Designing a minibinder against Enterococcus faecium riboflavin kinase

A tyrosine on a strand, offering both an aromatic ring and a hydroxyl group, marks this site on riboflavin kinase from Enterococcus faecium. Neighbouring strands, loops and helices complete the surface presented to an 87-residue binder with three helices.

Target sequence: ILVLLDSGQVKEAAKLLGCTYEVEGVVVHGDARGRLLGFPTANVKVKSTVHLPKEGVYVSEIKIGETWYPAMGSIGHNDTFGEGRELTVELYILDFNQDIYGEHVAVRWNQFLRDQVKFSSVEELIEQLKEDEQATAEYFSQQ

Starting binder sequence: QKHVKFSLFTQILLYAMFRAIEKILKKENLSDDDFKEVRFLLEELKEILEEFEEKSDDDDDDLLDSLFEFREKYLERVEEIEEKNQQ

Modelled complex:
């Protein structure tokens, strides 16, 4: 199962587990800019003993209270100018505008969408992220 | 070989900022608070871009240049809308 998670094969891992792979954590303030802007993103701190899947962008869900919300999830490192070495977990929660700082949450990793892509223009970045969001929404519409 | 300077984390933040700005600018009637919020977001974007520019001596990042230009276009659009509202 761990080998499947490490290669981003979260659907295959879920078949062996009998359920979607999920991790628990706490919503924290990540980068100060995200906190100041009040975006519908959640930076989730997980324990160091938690095994995260491959870095990349995922179709995800986040459980807040008793409700699961569709999200676009990411696993990655901080910006690479120096010492950013910890893996970070961020969820972009679809159609969501509540402050959930400090909430205990669970995150499901439903489908791997892609690795990080190098962009040469803002238009490429927007179009890719828009496609990711659309793919996420389509995934949940087809349940 | 070109390296990715913007983490996946930062890319999502930038996308969310652009969506927020577009949502506000698409309103039929913008309030003074709406203009303040957009200008705040554009100033935060500037600080992000300047940080990346300062920390990287490799200034051949086409995305960074594109982001600076994109920000300027938004500022022009904001000024145009604001002028129309004052007529």

All structures here, and the effects of all substitutions, come from computation rather than measurement.

At the start, the binder's first helix lies against the target's strands and reaches target Tyr92. The second meets target Arg33, Leu37 and Phe81, while the third lies along the target's Phe119 to Ile126 stretch. Substitutions are always in the binder and are made on the working design, meaning the best so far. They carry forward only when they improve on it.

What happens with Val4Gln, Thr10Asn and Ser66Phe?

Prediction: The design is a poorer predicted binder. In the opening loop, Gln4 keeps target Gln116 but loses Lys118. Thr10's hydrogen bond to target Asp79 disappears, as does Ser66's to the backbone of target Val122, which a phenylalanine side chain cannot replace. No single substitution can be blamed.

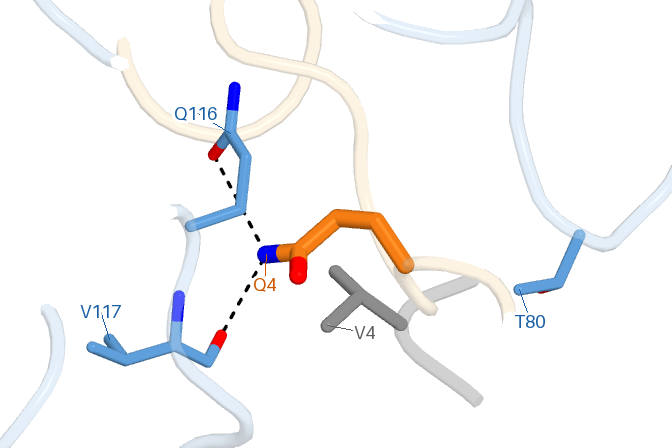
Val4Gln near target Thr80, Gln116 and Val117, with the old side chain overlaid in gray, the new one in orange and target residues in blue. Throughout, dashed lines are the polar contacts of just the one model drawn; the text goes by what most predictions agree on, which may be fewer bonds.

How do His3Asn, Glu43Asn and Phe52Ile fare?

Prediction: Modelled binding is about the same. Asn3 picks up target Lys118, and position 43 stays off the interface. On the second helix, Ile52 gives up the ring's contacts with target Asp79 and Phe81, which suggests they are dispensable here.

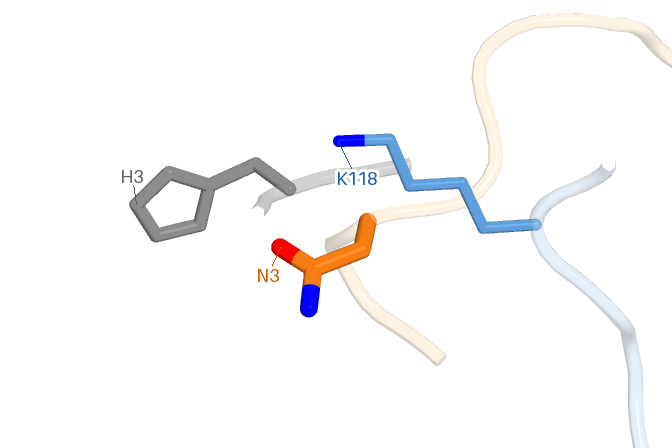
His3Asn beside target Lys118.

What follows from Phe9Ile and Lys55Glu?

Prediction: This is a comparable predicted binder. On the first helix, Ile9 still rests against target Glu90 and trades Asn43 for Thr41, while Glu55 lets go of target Phe81. Hydrogen bonds from binder Ser7 and Thr10 to target Asp79 also vanish, at no evident cost.

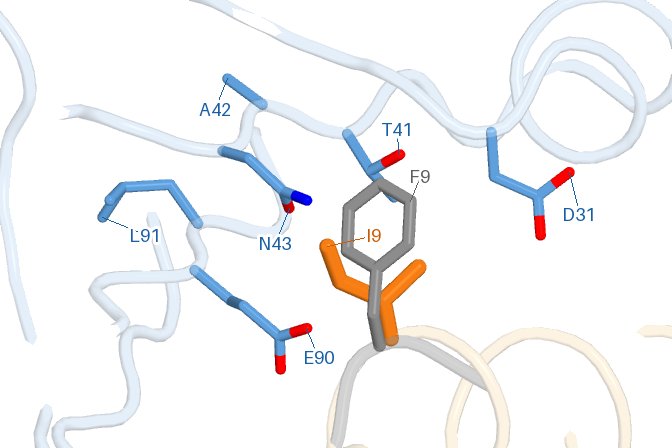
Phe9Ile overlaid near target Thr41, Asn43 and Glu90.

What do Leu8Phe and Leu63Phe do?

Prediction: They give a better predicted binder, which becomes the working design. Leu8 touched target Gly56 and Ser74; Phe8 spreads across target Val57, Met72, Ser74, Glu90 and Tyr92, with a backbone hydrogen bond to Glu90. On the third helix, Phe63 keeps the leucine's partners, adds target Val122 and Leu125, and hydrogen-bonds backbone to backbone with target Ser120. The rings probably fill space the leucines left open, though their shares cannot be separated.

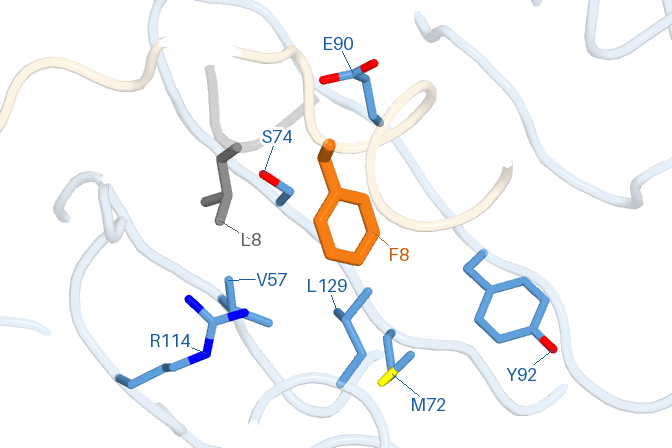
Leu8Phe among target Val57, Met72, Ser74, Glu90 and Tyr92.

Where do Leu13Ile, Phe18Ile and Phe40Gln lead?

Prediction: The result is a far poorer predicted binder. On the first helix, Ile13 leaves target Arg33 and Leu37 and only grazes Phe39, while Ile18 keeps target Ile126 but loses Val122. Position 40 has no lasting contact either way. The binder shifts, and its Phe8 loses target Met72 and the bond to Glu90, so altered packing along this helix may unsettle the whole fit.

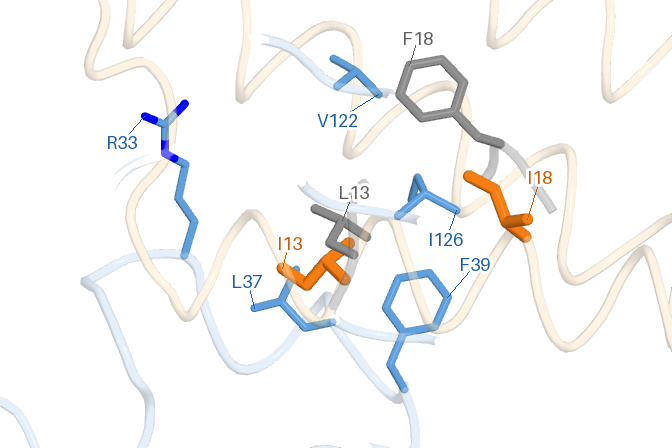
Leu13Ile and Phe18Ile with target Arg33, Leu37, Phe39, Val122 and Ile126.

What about Glu47Gln with Ile48Gln?

Prediction: Expected binding hardly moves. Gln47 loses a glancing contact with target Arg33, and Gln48 only brushes that arginine where isoleucine lay against it. This patch of the second helix seems to contribute little.

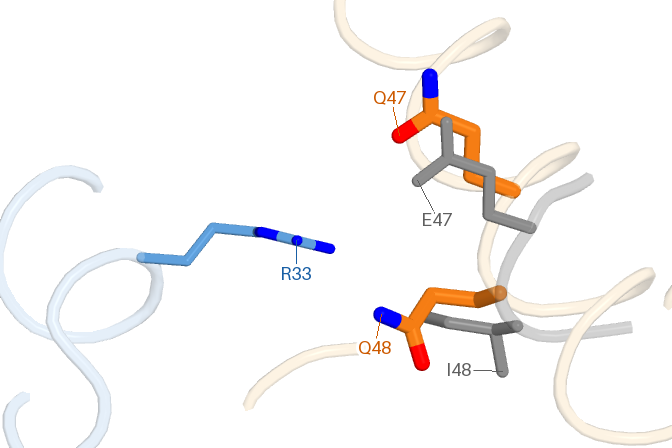
Ile48Gln and Glu47Gln beside target Arg33.

How does the design respond to Phe8Glu, Tyr15Asn and Phe63Tyr?

Prediction: It becomes a much poorer predicted binder. Glu8 forms a salt bridge with target Arg114 but abandons Met72, Glu90 and Tyr92. The short Asn15 retains only target Leu129, losing Ile126, Lys130 and the hydrogen bond to Glu133. Tyr63 loses target Val122 and Leu125. A new charge pair apparently cannot repay so much lost aromatic packing.

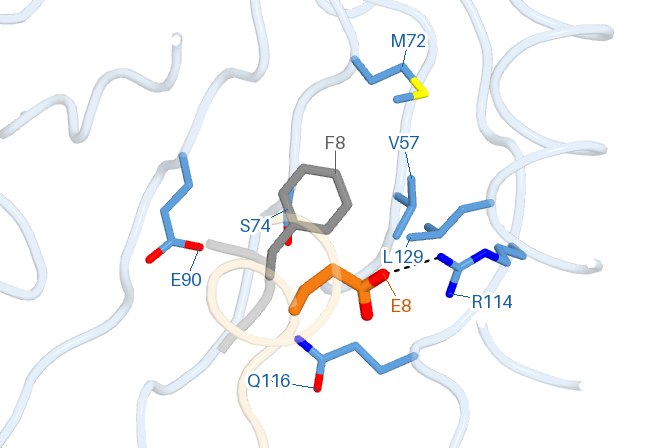
Phe8Glu among target Val57, Met72, Ser74, Glu90 and Arg114.

What comes of His3Asn and Leu13Lys?

Prediction: The design is neither a better nor a poorer predicted binder. Asn3 drops the histidine's hydrogen bond to target Asp79. Lys13 keeps the leucine's contact with target Leu37 and pairs with target Asp31, but sits near the like charge of target Arg33. Attraction and repulsion may cancel.

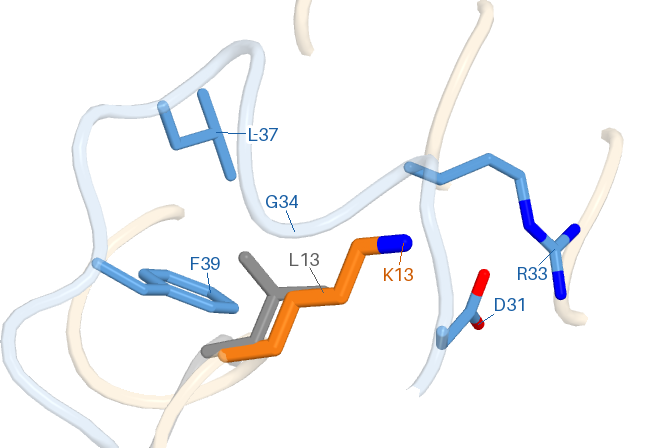
Leu13Lys near target Asp31, Arg33 and Leu37.

What is the effect of Lys5Gly, Phe6Trp and Leu67Gln?

Prediction: A far poorer predicted binder results. Gly5 loses target Lys118, Trp6 gains only a faint touch on target Leu125, and Gln67 largely withdraws from target Val122. Glycine may loosen the opening loop, and a polar amide is an unlikely partner for valine, but neither explanation is tested alone.

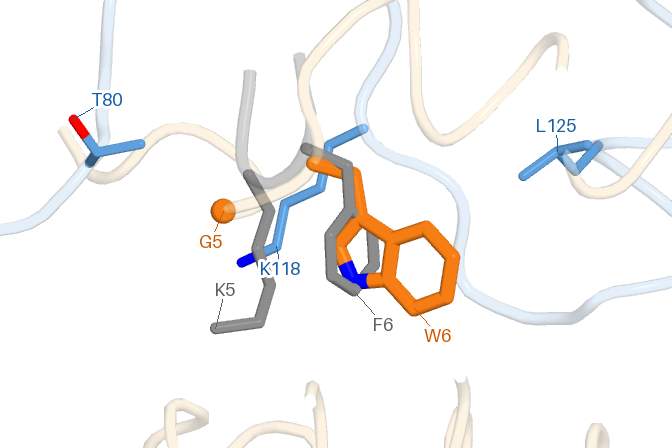
Lys5Gly and Phe6Trp with target Thr80, Lys118 and Leu125.

How do Gln1Asn, Glu54Lys and Asp58Gly compare?

Prediction: Computed binding stays about level. None of these positions holds on to the target before or after, which may be why even a charge reversal passes unnoticed.

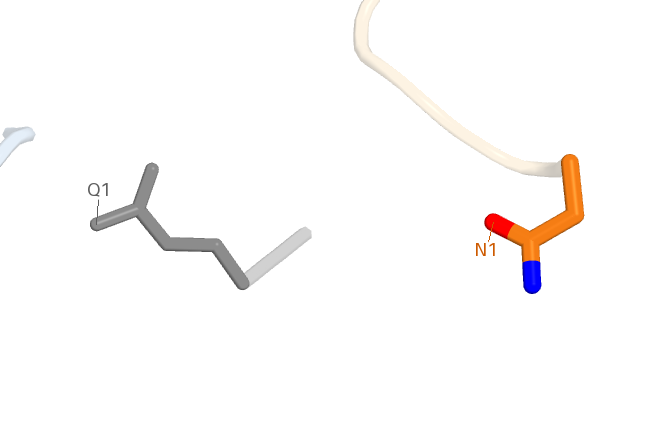
Gln1Asn overlaid, with no target residue near enough to draw.

What happens with Glu44Asp and Leu67Thr?

Prediction: The pair yields a similar predicted binder. Asp44 sheds a marginal contact with target Arg33. Thr67 still sits against target Val122, so its methyl group may be an adequate stand-in for leucine.

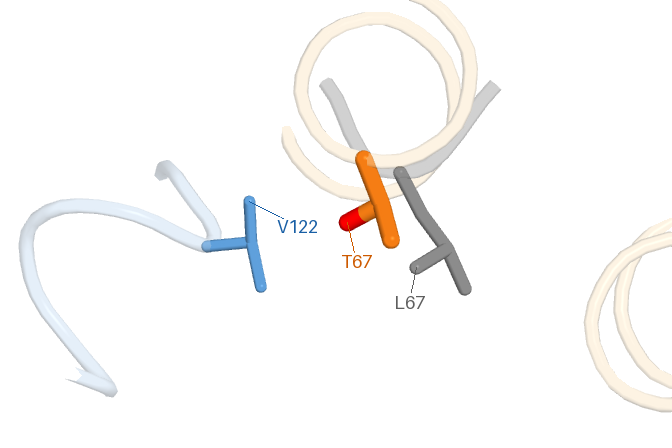
Leu67Thr beside target Val122.

What do Lys5Phe, Gln11Leu and Glu51Ser bring?

Prediction: There is little change in modelled binding. Phe5 exchanges target Lys118 for a backbone hydrogen bond with Thr80, and Leu11 covers target Phe119 and Leu125 as glutamine did. Ser51 forfeits a salt bridge to target Arg33, a loss that seems either minor or offset.

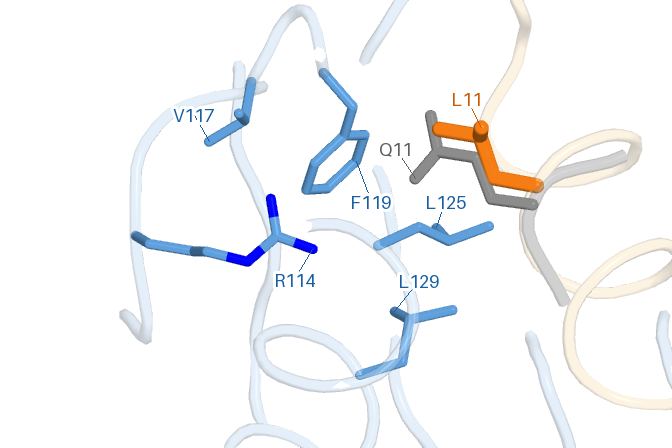
Gln11Leu near target Arg114, Phe119 and Leu125.

Where do Ile12Tyr, Glu44Trp and Phe70Trp take the design?

Prediction: It is a poorer predicted binder. Ile12 lay against target Thr41, Tyr92 and Leu129; Tyr12 swaps the threonine for target Phe39 and Met72 and a hydrogen bond to Asp132. Trp44 extends over target Arg33, Leu36 and Leu37, and Trp70 adds a hydrogen bond to target Glu123. These richer contacts do not explain the decline, though crowding is possible.

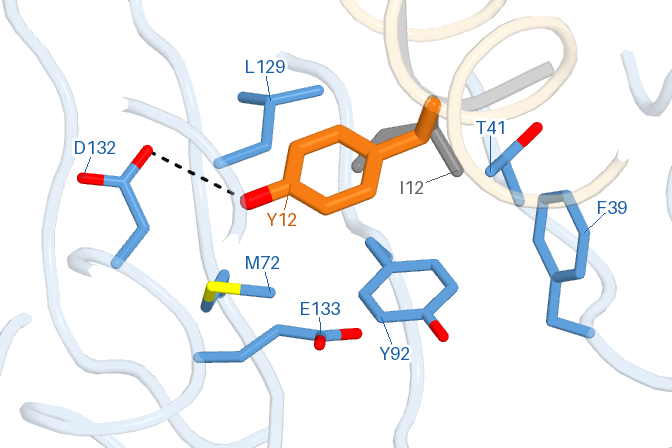
Ile12Tyr among target Phe39, Thr41, Met72, Tyr92, Leu129 and Asp132.

What about Gln1Asn with His3Asn?

Prediction: As a predicted binder, it roughly matches the working design. Position 1 remains free, and Asn3 merely skims target Asp79 and Thr80. The histidine's hydrogen bond to that aspartate again looks optional.

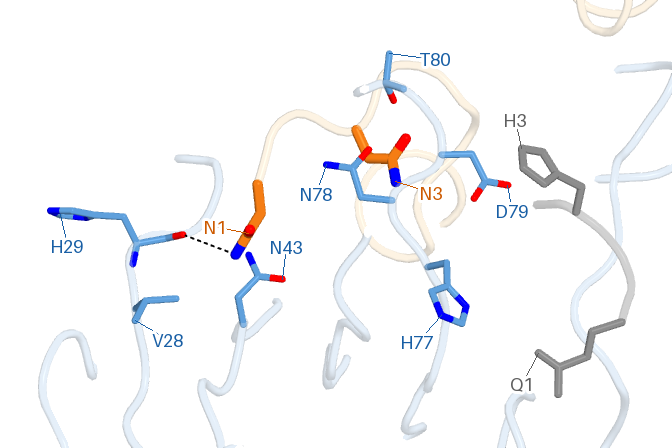
His3Asn and Gln1Asn overlaid near target His77, Asn78, Asp79 and Thr80.

How do Ala16Arg, Asp33Tyr and Leu41Trp fare?

Prediction: Together they make a better predicted binder, and all are carried forward. Ala16 touched target Phe39, whereas the long Arg16 lies along target Leu37 and hydrogen-bonds to Tyr92. On the second helix, Trp41 reaches target Leu36 where leucine had no stable partner, while binder Tyr33 stays off the interface. The added reach at 16 and 41 is a plausible cause, but neither is isolated.

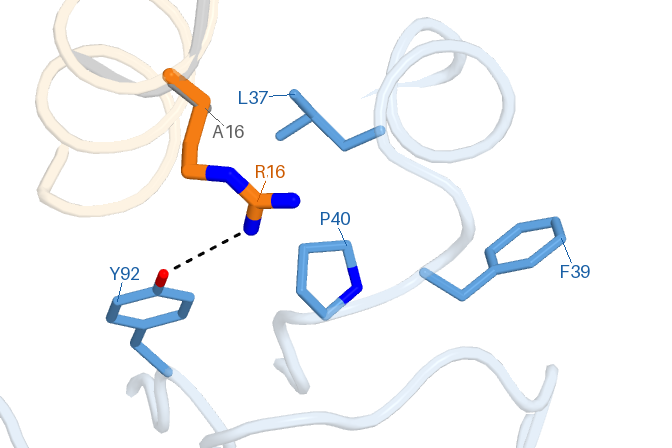
Ala16Arg with target Leu37, Phe39, Pro40 and Tyr92.

What follows from Ile12Ala and Leu67Ile?

Prediction: This combination is a poorer predicted binder. Ala12 keeps target Tyr92 but falls short of Thr41 and Leu129. Since Ile67 preserves the contact with target Val122, a gap left at position 12 is the likelier cause.

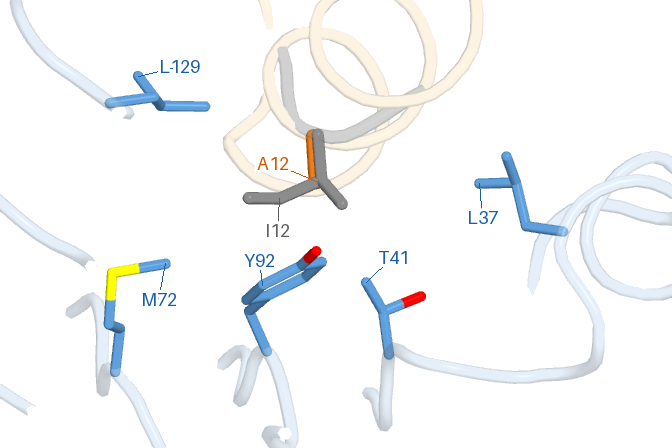
Ile12Ala near target Thr41, Tyr92 and Leu129.

What do Lys2Asn, Lys5Gln and Lys55Gln do?

Prediction: They leave expected binding about where it was. Gln5 turns a light touch on target Thr80 into a backbone hydrogen bond, Gln55 settles closer to target Phe81, and Asn2 stays clear. Firmer contact with this target loop appears to add little.

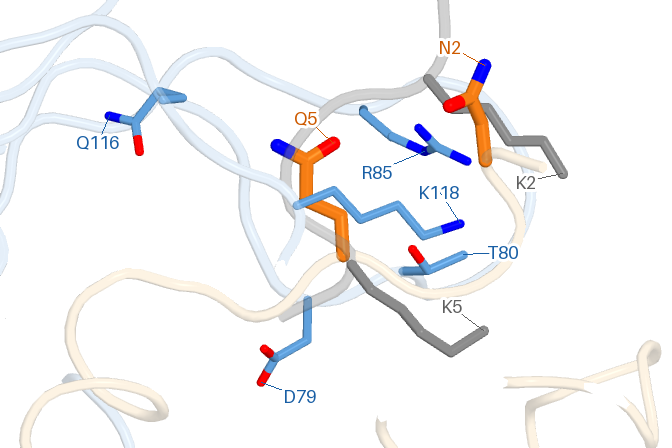
Lys5Gln and Lys2Asn near target Asp79, Thr80 and Lys118.

What comes of His3Asp with Lys5Gln?

Prediction: The outcome is a comparable predicted binder. Asp3 forms a salt bridge with target Lys118, which histidine only brushed, and Gln5 again bonds to target Thr80. Competition from water may limit the value of such polar links between loops.

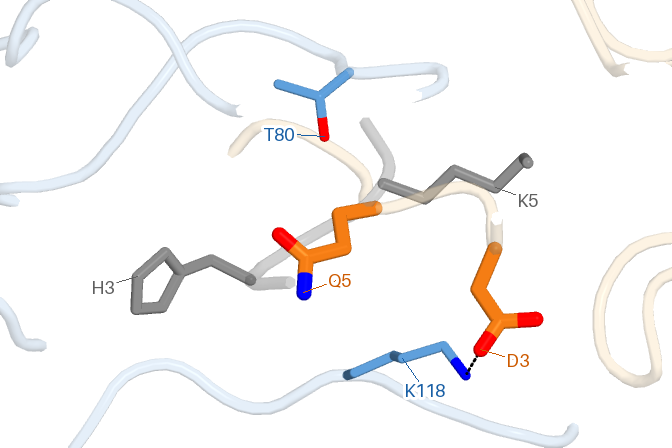
His3Asp and Lys5Gln beside target Thr80 and Lys118.

What is the effect of Lys5Gln, Phe6Leu and Phe40Glu?

Prediction: The design is a better predicted binder and takes over as the working design. Gln5 bonds to target Thr80 and rests on Lys118. Position 6 moves its light contact from target Thr80 to Asp79, Phe119 and Leu125, and Glu40 releases target Leu36. Elsewhere, binder Phe8 regains target Val57 and binder Gln11 hydrogen-bonds to target Arg114. Earlier designs containing Lys5Gln brought no gain, so its companions or the combination may matter, perhaps by reseating the first helix.

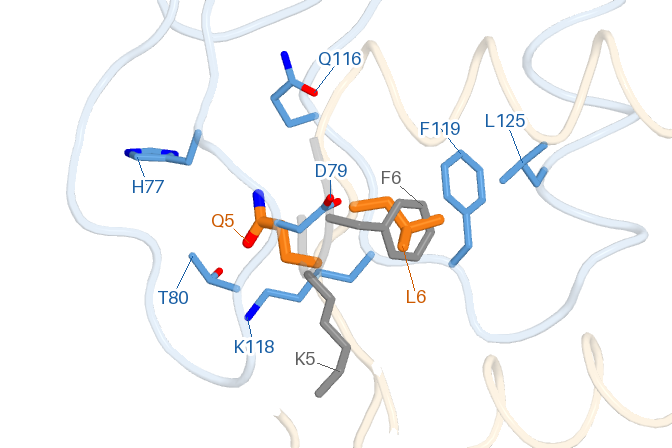
Lys5Gln and Phe6Leu with target Asp79, Thr80, Lys118, Phe119 and Leu125.

This last design is the best overall, a far better predicted binder than the start, with a confidently modelled interface. It carries Lys5Gln, Phe6Leu, Leu8Phe, Ala16Arg, Asp33Tyr, Phe40Glu, Leu41Trp and Leu63Phe.

Final binder sequence: QKHVQLSFFTQILLYRMFRAIEKILKKENLSDYDFKEVREWLEELKEILEEFEEKSDDDDDDFLDSLFEFREKYLERVEEIEEKNQQ

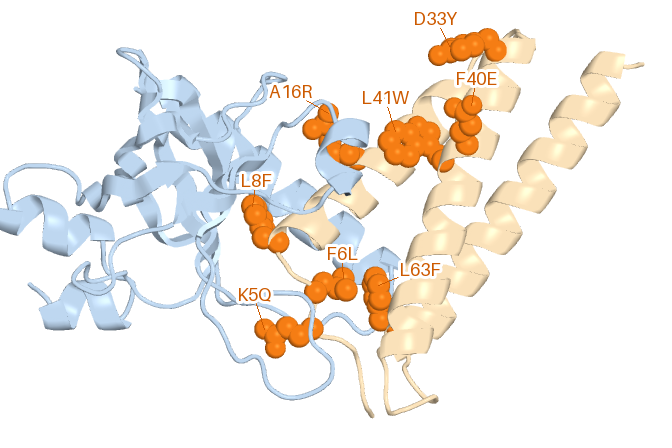
The final complex, with the target pale blue, the binder pale orange and the substituted side chains as orange spheres.

What does this target want? Because substitutions came in groups, each preference is an inference. On the binder's first helix, the predictions favor phenylalanine at 8 against the target's strands and a medium-sized hydrophobic residue at 12 beside target Tyr92. They also favor tyrosine at 15 to reach target Glu133, a long hydrogen-bond donor at 16 for target Tyr92, and an aromatic ring at 18 over target Val122 and Ile126. On the other helices, they favor tryptophan at 41 against target Leu36, phenylalanine at 63 against target Phe119 and Leu125, and some nonpolar surface at 67 for target Val122.

The predictions disfavor designs that replace the rings at 8, 15 or 18 with smaller side chains, make position 12 much larger or smaller, or combine glycine at 5 with tryptophan at 6 and glutamine at 67. The binder's first three residues and much of its second helix tolerate change, and an extra salt bridge or loop hydrogen bond is no guarantee of better predicted binding.